The target was a DUF2777 domain-containing protein, named for a domain of unknown function, and the sequence used may be just one domain of it. Its binding site combined strands, loops and parts of helices, offering backbone edges, nonpolar side chains and an acidic patch to a 64-residue minibinder.

Target sequence: MEKRMNQLERCDRRWCNGYLLIENGHCLIEDEEGDIMLPESLQSTMICLKENDRWTKGELLGSMILHENGELLDIQGGEEIQYTASLAKGLLDLLMFVPENVFYDIIAQIEQLGFSVYDCVFSSFHSFQQVSFFQFSTDTQSLALQCHHDFALGQIRFEWTTSDGHRSVSQFDGI

Starting binder sequence: MEIEFKSKKALMKAVLKLFFGLDDVSISPSITLDSVKSFILSNVGKVEEVEFDKNKKTYILRLK

Predicted starting complex, target first:
Amino acid sequence: MEKRMNQLERCDRRWCNGYLLIENGHCLIEDEEGDIMLPESLQSTMICLKENDRWTKGELLGSMILHENGELLDIQGGEEIQYTASLAKGLLDLLMFVPENVFYDIIAQIEQLGFSVYDCVFSSFHSFQQVSFFQFSTDTQSLALQCHHDFALGQIRFEWTTSDGHRSVSQFDGI
Amino acid sequence: MEIEFKSKKALMKAVLKLFFGLDDVSISPSITLDSVKSFILSNVGKVEEVEFDKNKKTYILRLK
């Protein structure tokens, strides 16, 4: 488990555009359309802050930013930021469910197709389900992953389909 | 027919339930409007348009 989490930590994280808000002394994140999220719903406190038309790194700490220069800045509200995408719960559950060789094959396939595990935008996975779905998206492409688990045969089959029409299938026994 | 939603998450949950029969899905808090539009328009033939009304701050799902 620690080895898998270390691998996931090293995967490419995607940056999203948004704004910081302060409401009753609490920090919130507003995305480009105005949908609101709590910083606690993200898996990383790292942000990029726009200052003088340049992006600088910082870390969200409650209602403050720890700037890369070591200064603590009060969040005023309205700051333009970039924040990282979060790992989808269903995908994490799948990645913890499968044998080690399958774990690495899933990661390799996602990366070979030009995606990151952090590009997963929705997921439907339960370890007891025969069919599970995962959707990945980047600025330019999407990827659909279907997972078929045959409990009687102990087999799991992955079907990968990209928006440009690439399709592949992988299957593993002894599950 | 038009259906309005107050968030990308609400829109996606409805589409997944109505057209895919999926009730228990996890949706990323970092989901983008472009990814929502791309997914729905590419995969749901009954949908004519997905639109965000900036004035109302609502998402509109227009069916054929």

All structures here were modeled, so every effect on binding is a prediction rather than a measurement. Each mutant was made from the best binder so far, called the parent, and compared with it. Substitutions always refer to the binder.

## Mutant 1

Ser26Glu/Ile27Val/Ile31Phe altered the binder's central loop. Ser26 had a backbone-to-backbone hydrogen bond with target Ser123, while Ile27 and Ile31 rested on target Phe122 and Val121, respectively. The combination was expected to hurt binding badly. No reliable complex emerged, perhaps because the reshaped loop fitted the target strand poorly, and the starting design stayed the parent.

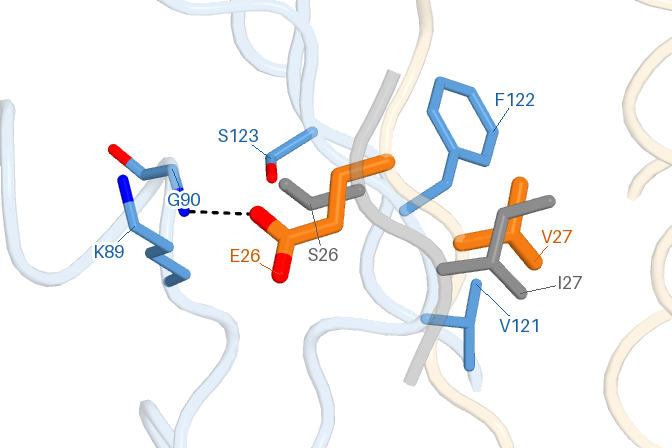
Ser26Glu and Ile27Val near target Val121, Phe122 and Ser123, with old side chains gray, new ones orange and target residues blue. Here and below, any dashes link polar atoms that lie close in one sampled model; the text counts only contacts that most of the models share.

## Mutant 2

Lys8Arg/Leu16Ala/Phe52Ala replaced a first-helix lysine salt-bridged to target Asp31, Glu33 and Asp35, a leucine against target Phe122, and a strand phenylalanine against target Glu33. Modeling suggested this would hurt greatly, and the binder's placement became uncertain. Arginine kept the charge, but the alanines probably removed useful packing.

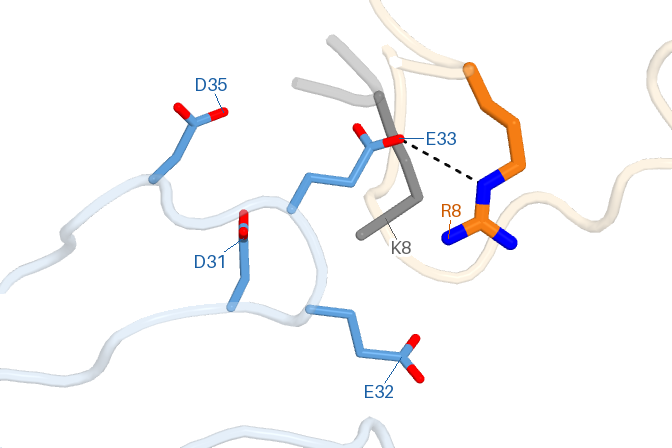
Lys8Arg beside target Asp31, Glu33 and Asp35.

## Mutant 3

In Lys8Tyr/Phe39Tyr/Lys57Arg, Lys8 had held those salt bridges, second-helix Phe39 had leaned on target Phe122 and Gln135, and Lys57 had grazed target Glu30. A large loss of binding was predicted, with no dependable arrangement. Removing a positive charge from the acidic patch was a plausible cause, though not an isolated one.

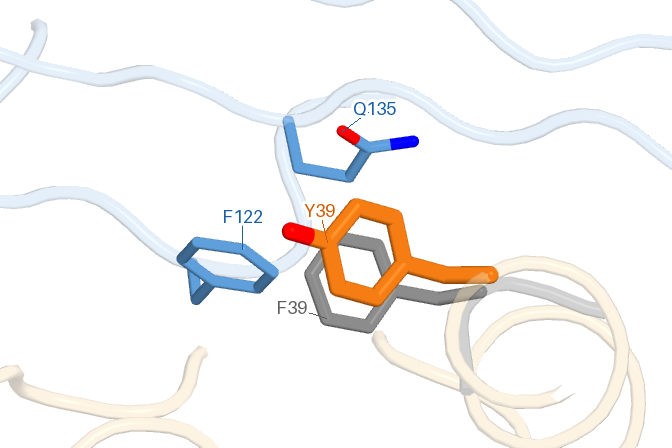
Phe39Tyr, laid onto the parent's pose, with target Phe122 and Gln135.

## Mutant 4

Ser26Ala/Lys57Pro changed the serine paired with target Ser123 and the lysine skimming target Glu30. The pair was expected to hurt severely, and the complex was left unresolved. Proline lacks a backbone NH and may have disrupted the binder's third strand.

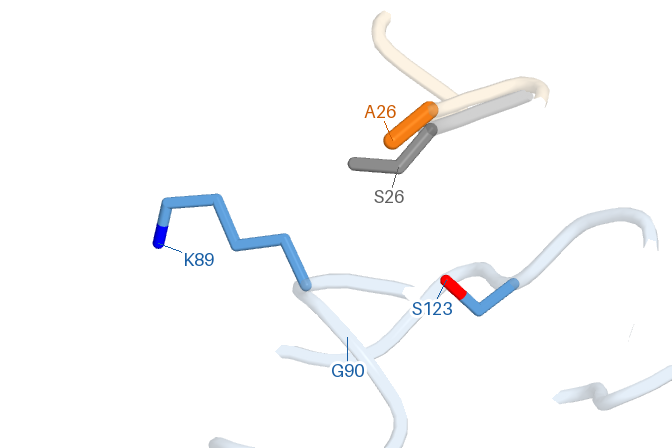
Ser26Ala, laid onto the parent's pose, near target Lys89, Gly90 and Ser123.

## Mutant 5

Ser26Glu/Phe52Tyr/Tyr59Leu involved Ser26, paired with target Ser123, and two strand aromatics against target Glu33, of which Tyr59 also hydrogen-bonded to target Asp35. Predicted binding fell sharply, without a trustworthy pose. Leucine could not supply that hydrogen bond, although the recurring glutamate was also a suspect.

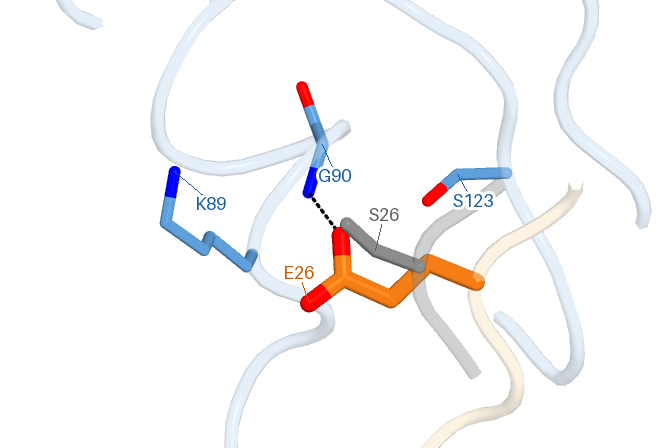
Ser26Glu near target Lys89, Gly90 and Ser123.

## Mutant 6

Pro29Val/Val36Leu exchanged a loop proline that brushed target Met37, Ser41, Leu42 and Ser86, and a helix valine with no consistent target contact. This was expected to hurt substantially, and no clear binding mode remained. Such faint contacts did not explain the result; proline may have been holding the loop's shape.

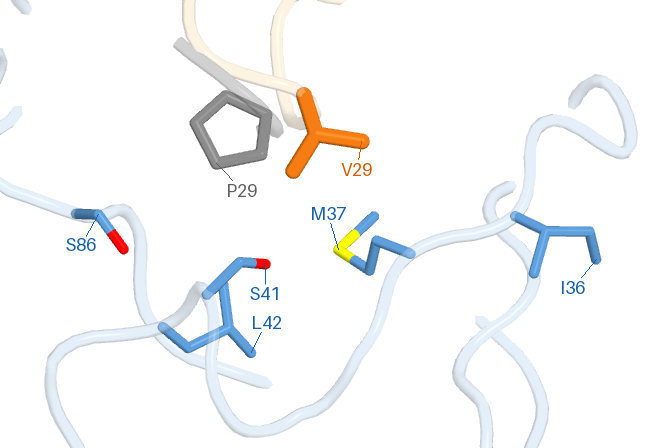
Pro29Val, laid onto the parent's pose, near target Met37, Ser41, Leu42 and Ser86.

## Mutant 7

Val25Ser/Ser28Asp changed a valine lying lightly against target Ser123 and Ser124, and a serine whose backbone paired with target Val121. The prediction was that it would hurt a great deal. No convincing complex formed, possibly because a charge at position 28 was costly to bury or the loop missed its nonpolar valine.

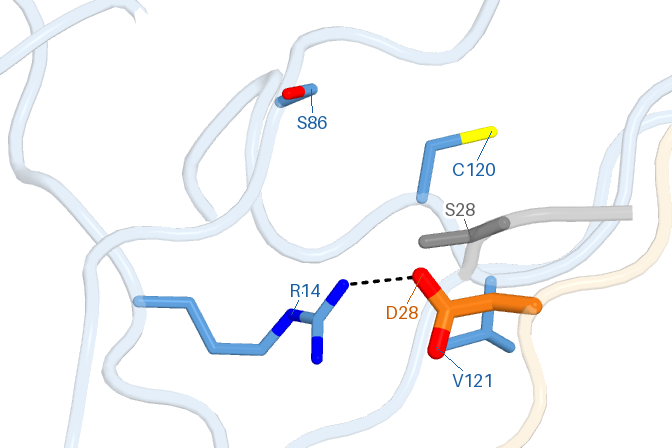
Ser28Asp near target Arg14, Ser86, Cys120 and Val121.

## Mutant 8

Ser26Glu/Pro29Val/Ile31Phe revisited the loop's backbone bond to target Ser123, light touch near target Ser41 and packing on target Val121. Binding was expected to suffer heavily, and the pose was unreliable. Each substitution had appeared in an earlier unfavorable mutant, but never alone, so blame could not be assigned.

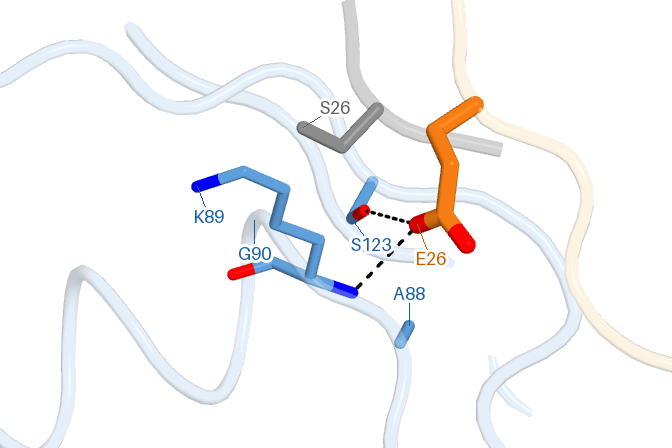
Ser26Glu near target Ala88, Lys89, Gly90 and Ser123.

## Mutant 9

Ser28Tyr/Pro29Val replaced the serine paired with target Val121 and the adjacent, lightly contacting proline. The models indicated that this would hurt markedly, giving no settled position. A bulky ring might have crowded the strand pairing, or losing proline might have loosened the loop.

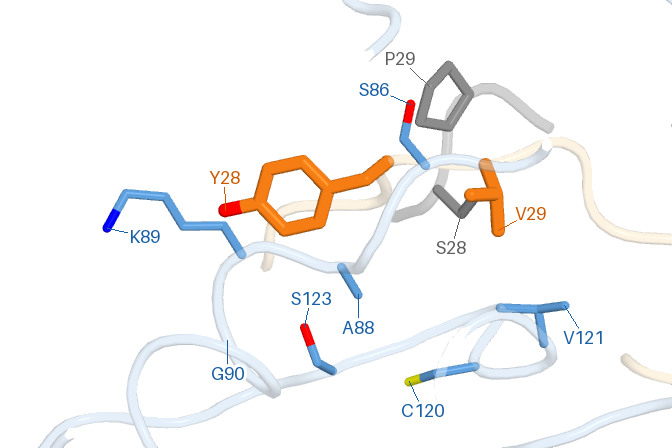
Ser28Tyr and Pro29Val near target Ser86, Ala88, Cys120 and Val121.

## Mutant 10

Asp24Leu/Val25Leu altered an aspartate hydrogen-bonded to target His126 and the valine grazing target Ser123 and Ser124. A steep drop in binding was predicted, and the docking was uncertain. The loop may have tolerated a greasy residue poorly where a polar one had been.

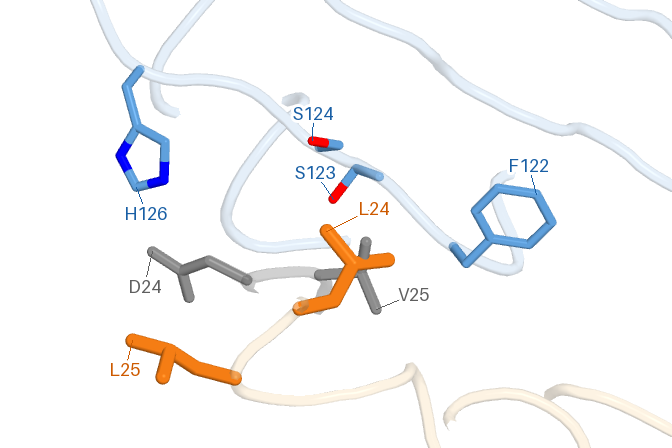
Asp24Leu and Val25Leu, laid onto the parent's pose, near target Phe122, Ser123, Ser124 and His126.

## Mutant 11

Before Ser7Asn/Met12Ala/Asp24Phe, Ser7 had just reached target Asp35, first-helix Met12 had covered target Phe122, and Asp24 had bonded to target His126. The trio was expected to hurt considerably. No credible complex resulted, perhaps because alanine uncovered the target's ring while position 24 lost its polarity.

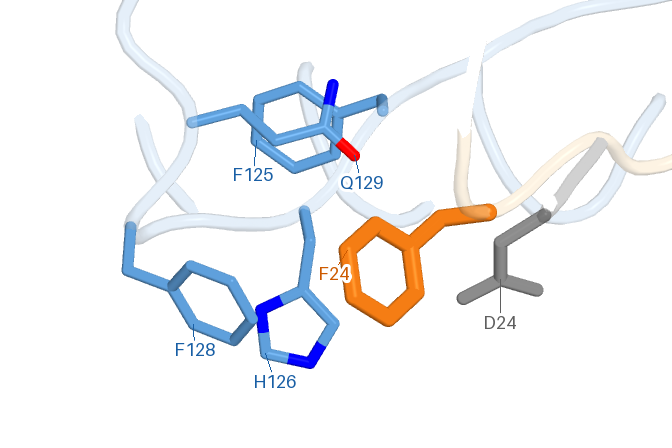
Asp24Phe near target Phe125, His126, Phe128 and Gln129.

## Mutant 12

Val25Asn/Ile31Leu/Lys57Leu changed the isoleucine against target Val121 and residues marginally touching target Ser123, Ser124 and Glu30. Modeled binding was much worse, with no firm placement. The old contacts offered little explanation, though valine and isoleucine both favor extended backbones and may have supported the loop's shape.

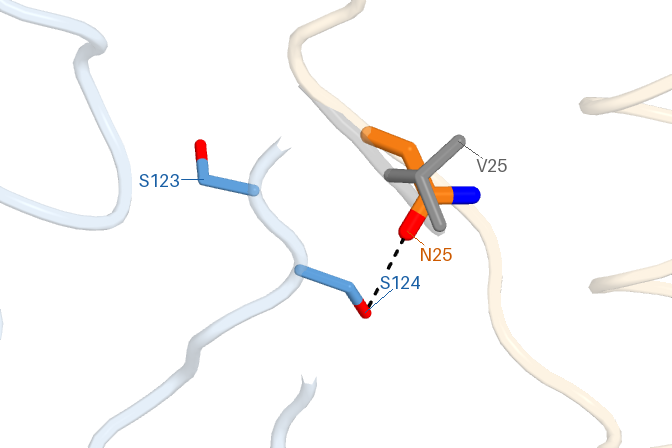
Val25Asn beside target Ser123 and Ser124.

## Mutant 13

Ser28Asn/Phe39Trp enlarged the serine paired with target Val121 and the phenylalanine against target Phe122 and Gln135. Together they were expected to help greatly, and this mutant became the parent.

Asn28 kept the backbone pairing, packed against target Ala88 and Val121, and hydrogen-bonded to target Ser86 and the backbones of Ser86 and Cys120. Trp39 retained the old packing, reached target Ser137 and hydrogen-bonded to target Gln135. Elsewhere, binder Asp24 gained a backbone bond to target Ser124, and Val25 and Pro29 settled against target Phe133 and Ser41, respectively.

Asparagine's compact, neutral amide probably suited the nearby backbone groups, as aspartate and tyrosine might not have. Tryptophan offered a broader ring with a hydrogen-bond donor. Neither was tested alone, so they shared the credit.

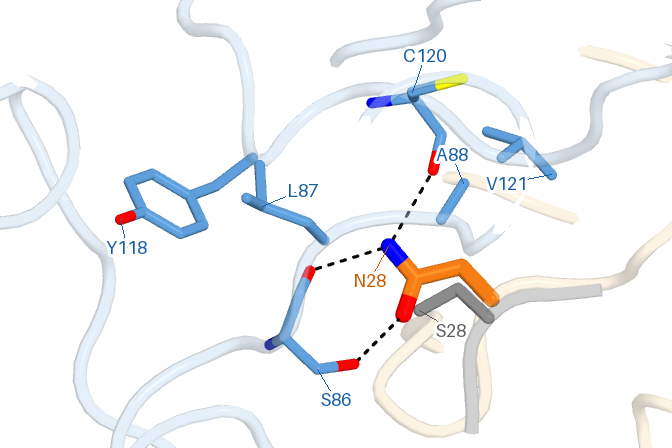
Ser28Asn among target Ser86, Ala88, Cys120 and Val121.

## Mutant 14

Leu16Lys/Ile27Leu/Leu33Phe replaced two residues resting on target Phe122 and a leucine only skimming target Glu33. Against the new parent, this was expected to hurt badly, and the pose became doubtful. Lysine likely put a charge where the target's ring needed nonpolar cover.

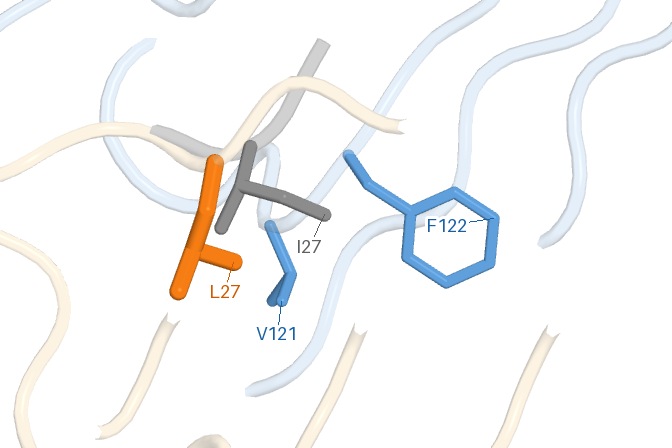
Ile27Leu, laid onto the parent's pose, beside target Val121 and Phe122.

## Mutant 15

Asp24Lys/Lys57Leu swapped the aspartate bonded to target Ser124 and His126 and the lysine at the fringe of target Glu30 and Glu33. A major loss of binding was predicted, with no reliable complex. Reversing one charge and removing another may have upset the electrostatic match or the binder's own fold.

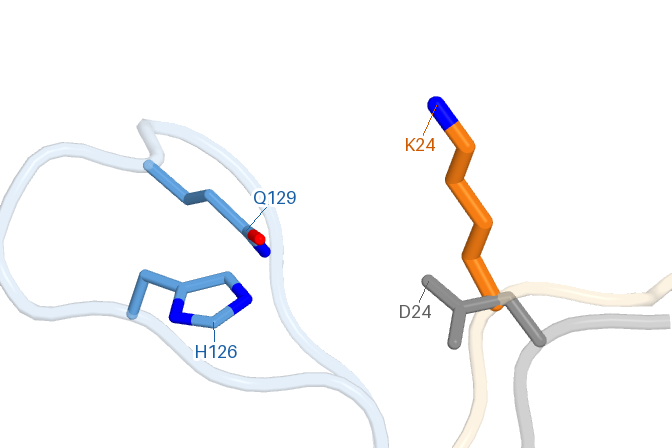
Asp24Lys near target His126 and Gln129.

## Mutant 16

Val25Asn/Ile27Tyr/Pro29Thr altered loop residues that lay against target Phe122 and Phe133, Phe122, and Ser41, respectively. These changes were expected to hurt severely, leaving the arrangement undefined. More polar side chains probably suited the aromatic surface less well, and the proline's rigidity was gone.

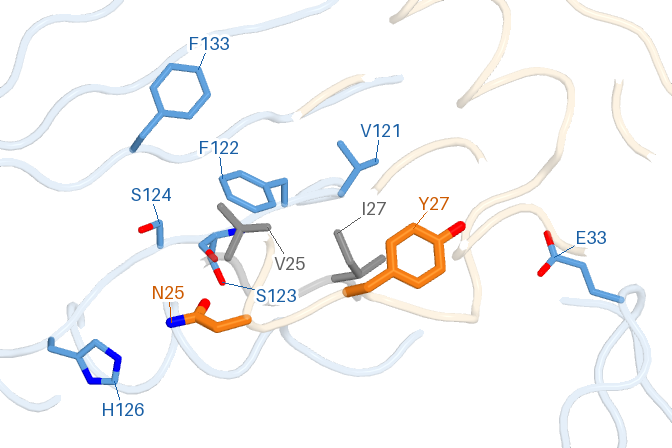
Val25Asn and Ile27Tyr near target Val121, Phe122, Ser123 and Phe133.

## Mutant 17

Asp34Glu/Ser38Asn/Phe52Tyr changed two second-helix residues and a strand aromatic. Asp34 had grazed target Asp139, Ser38 had touched it and bonded to the backbone of target Thr138, and Phe52 had rested on target Glu33. The set was expected to help, and it was carried forward as the parent.

Glu34 now packed against target Asp139. Asn38 hydrogen-bonded to target Ser137 and the backbones of Thr138 and Gln141, while touching Asp139 and Thr140. Tyr52 kept its packing and added a hydrogen bond to target Glu33's backbone. Meanwhile, binder Asp24 lost its bonds to target Ser124 and His126, and Ile27 came off target Phe122.

Longer polar groups apparently reached partners the old ones could not, though no single substitution could be credited. Phe52Tyr had also been in mutant 5, a reminder that a poor combination need not condemn every member.

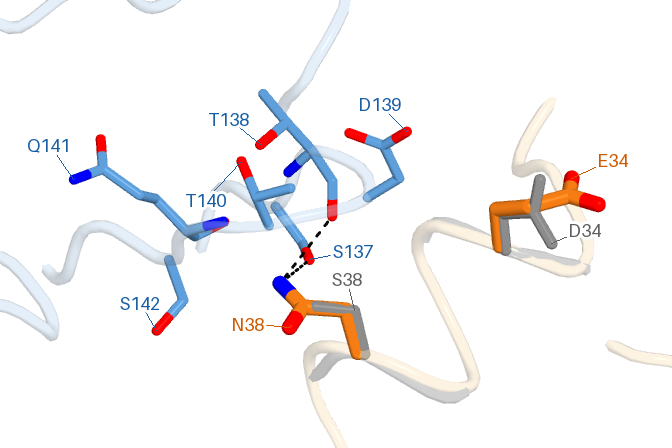
Ser38Asn and Asp34Glu beside target Ser137, Thr138, Asp139, Thr140 and Gln141.

## Mutant 18

Asn28Met/Tyr59Glu replaced the asparagine bonded to the backbones of target Ser86, Cys120 and Val121, and the tyrosine against target Glu33 and Asp35. Predicted binding fell far below the parent's, without a dependable pose. Methionine lacked the amide's hydrogen-bonding ability, and glutamate was probably repelled by the acidic patch.

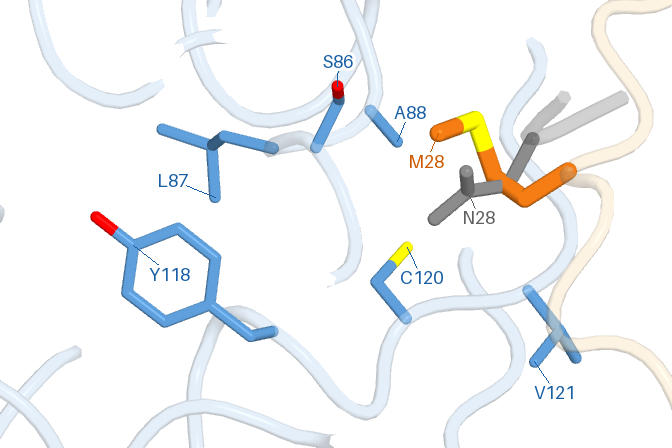
Asn28Met among target Ser86, Ala88, Cys120 and Val121.

## Mutant 19

Ser30Leu/Ser35Tyr enlarged two serines. In the loop, Ser30 had touched target Ala85 and bonded to target Ser86's backbone; in the second helix, Ser35 had packed against target Ser137 with a backbone hydrogen bond. The pair was expected to hurt greatly, so the parent was kept.

The binder shifted. Leu30 met target Arg14, Cys16, Tyr83, Thr84 and Ala85, and Tyr35 met target Val121 and Ser137, but both serines' hydrogen bonds disappeared. Binder Ile27, Pro29 and Leu33 gained contacts, whereas Lys8 lost its backbone bond to target Asp35, Val25 left target Phe133, and Asn28 lost its bond to target Ser86's backbone. The extra bulk probably displaced the binder, trading well-aligned hydrogen bonds for less useful packing.

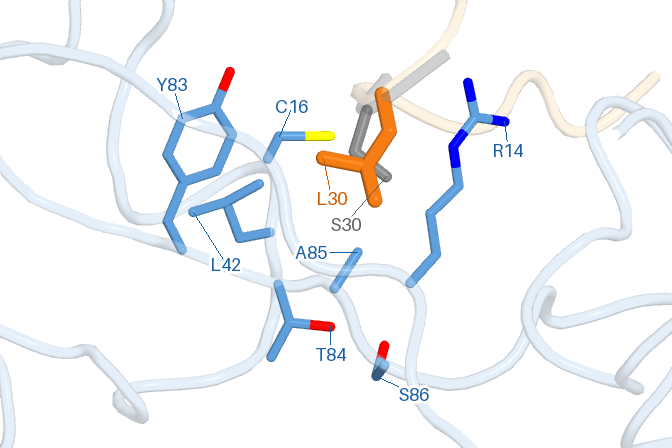
Ser30Leu near target Arg14, Cys16, Tyr83, Thr84 and Ala85.

## What the target wants

The best design was mutant 17, carrying Ser28Asn/Asp34Glu/Ser38Asn/Phe39Trp/Phe52Tyr. It was predicted to bind far better than the start, with a confidently modeled interface.

Final binder sequence: MEIEFKSKKALMKAVLKLFFGLDDVSINPSITLESVKNWILSNVGKVEEVEYDKNKKTYILRLK

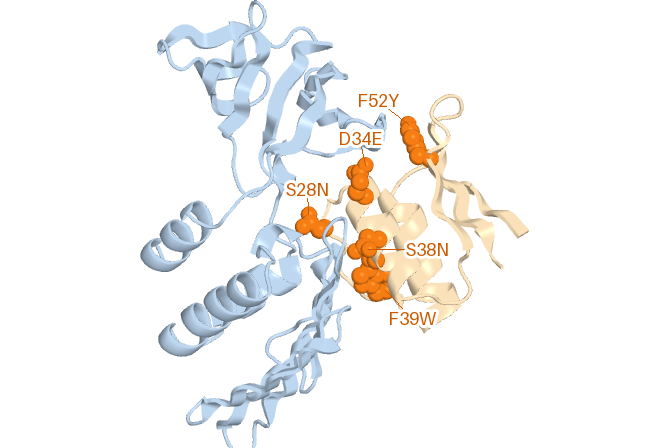
The final complex, with the target pale blue, the binder pale orange and side chains differing from the start as orange spheres.

The predictions favored a binder loop paired with the target's Val121 to Ser123 strand through the backbones of positions 26 and 28, with a neutral amide at 28, proline at 29 and a small polar residue at 30. Nonpolar binder residues Met12, Leu16, Leu22, Val25 and Ile31, together with Trp39, covered target Val121, Phe122 and Phe133. On the second helix, a small Ser35, an amide at 38 and Glu34 suited the target's Ser137 to Gln141 stretch. The acidic patch of target Asp31, Glu33 and Asp35 was matched by a positive binder Lys8 and hydrogen-bonding tyrosines at 52 and 59.

The models disfavored combinations that shrank or charged the cover over target Phe122, brought negative charge to the acidic patch, replaced binder Pro29, or added bulk at binder positions 30 and 35. Because every mutant carried several substitutions, these preferences remained inferences about individual positions.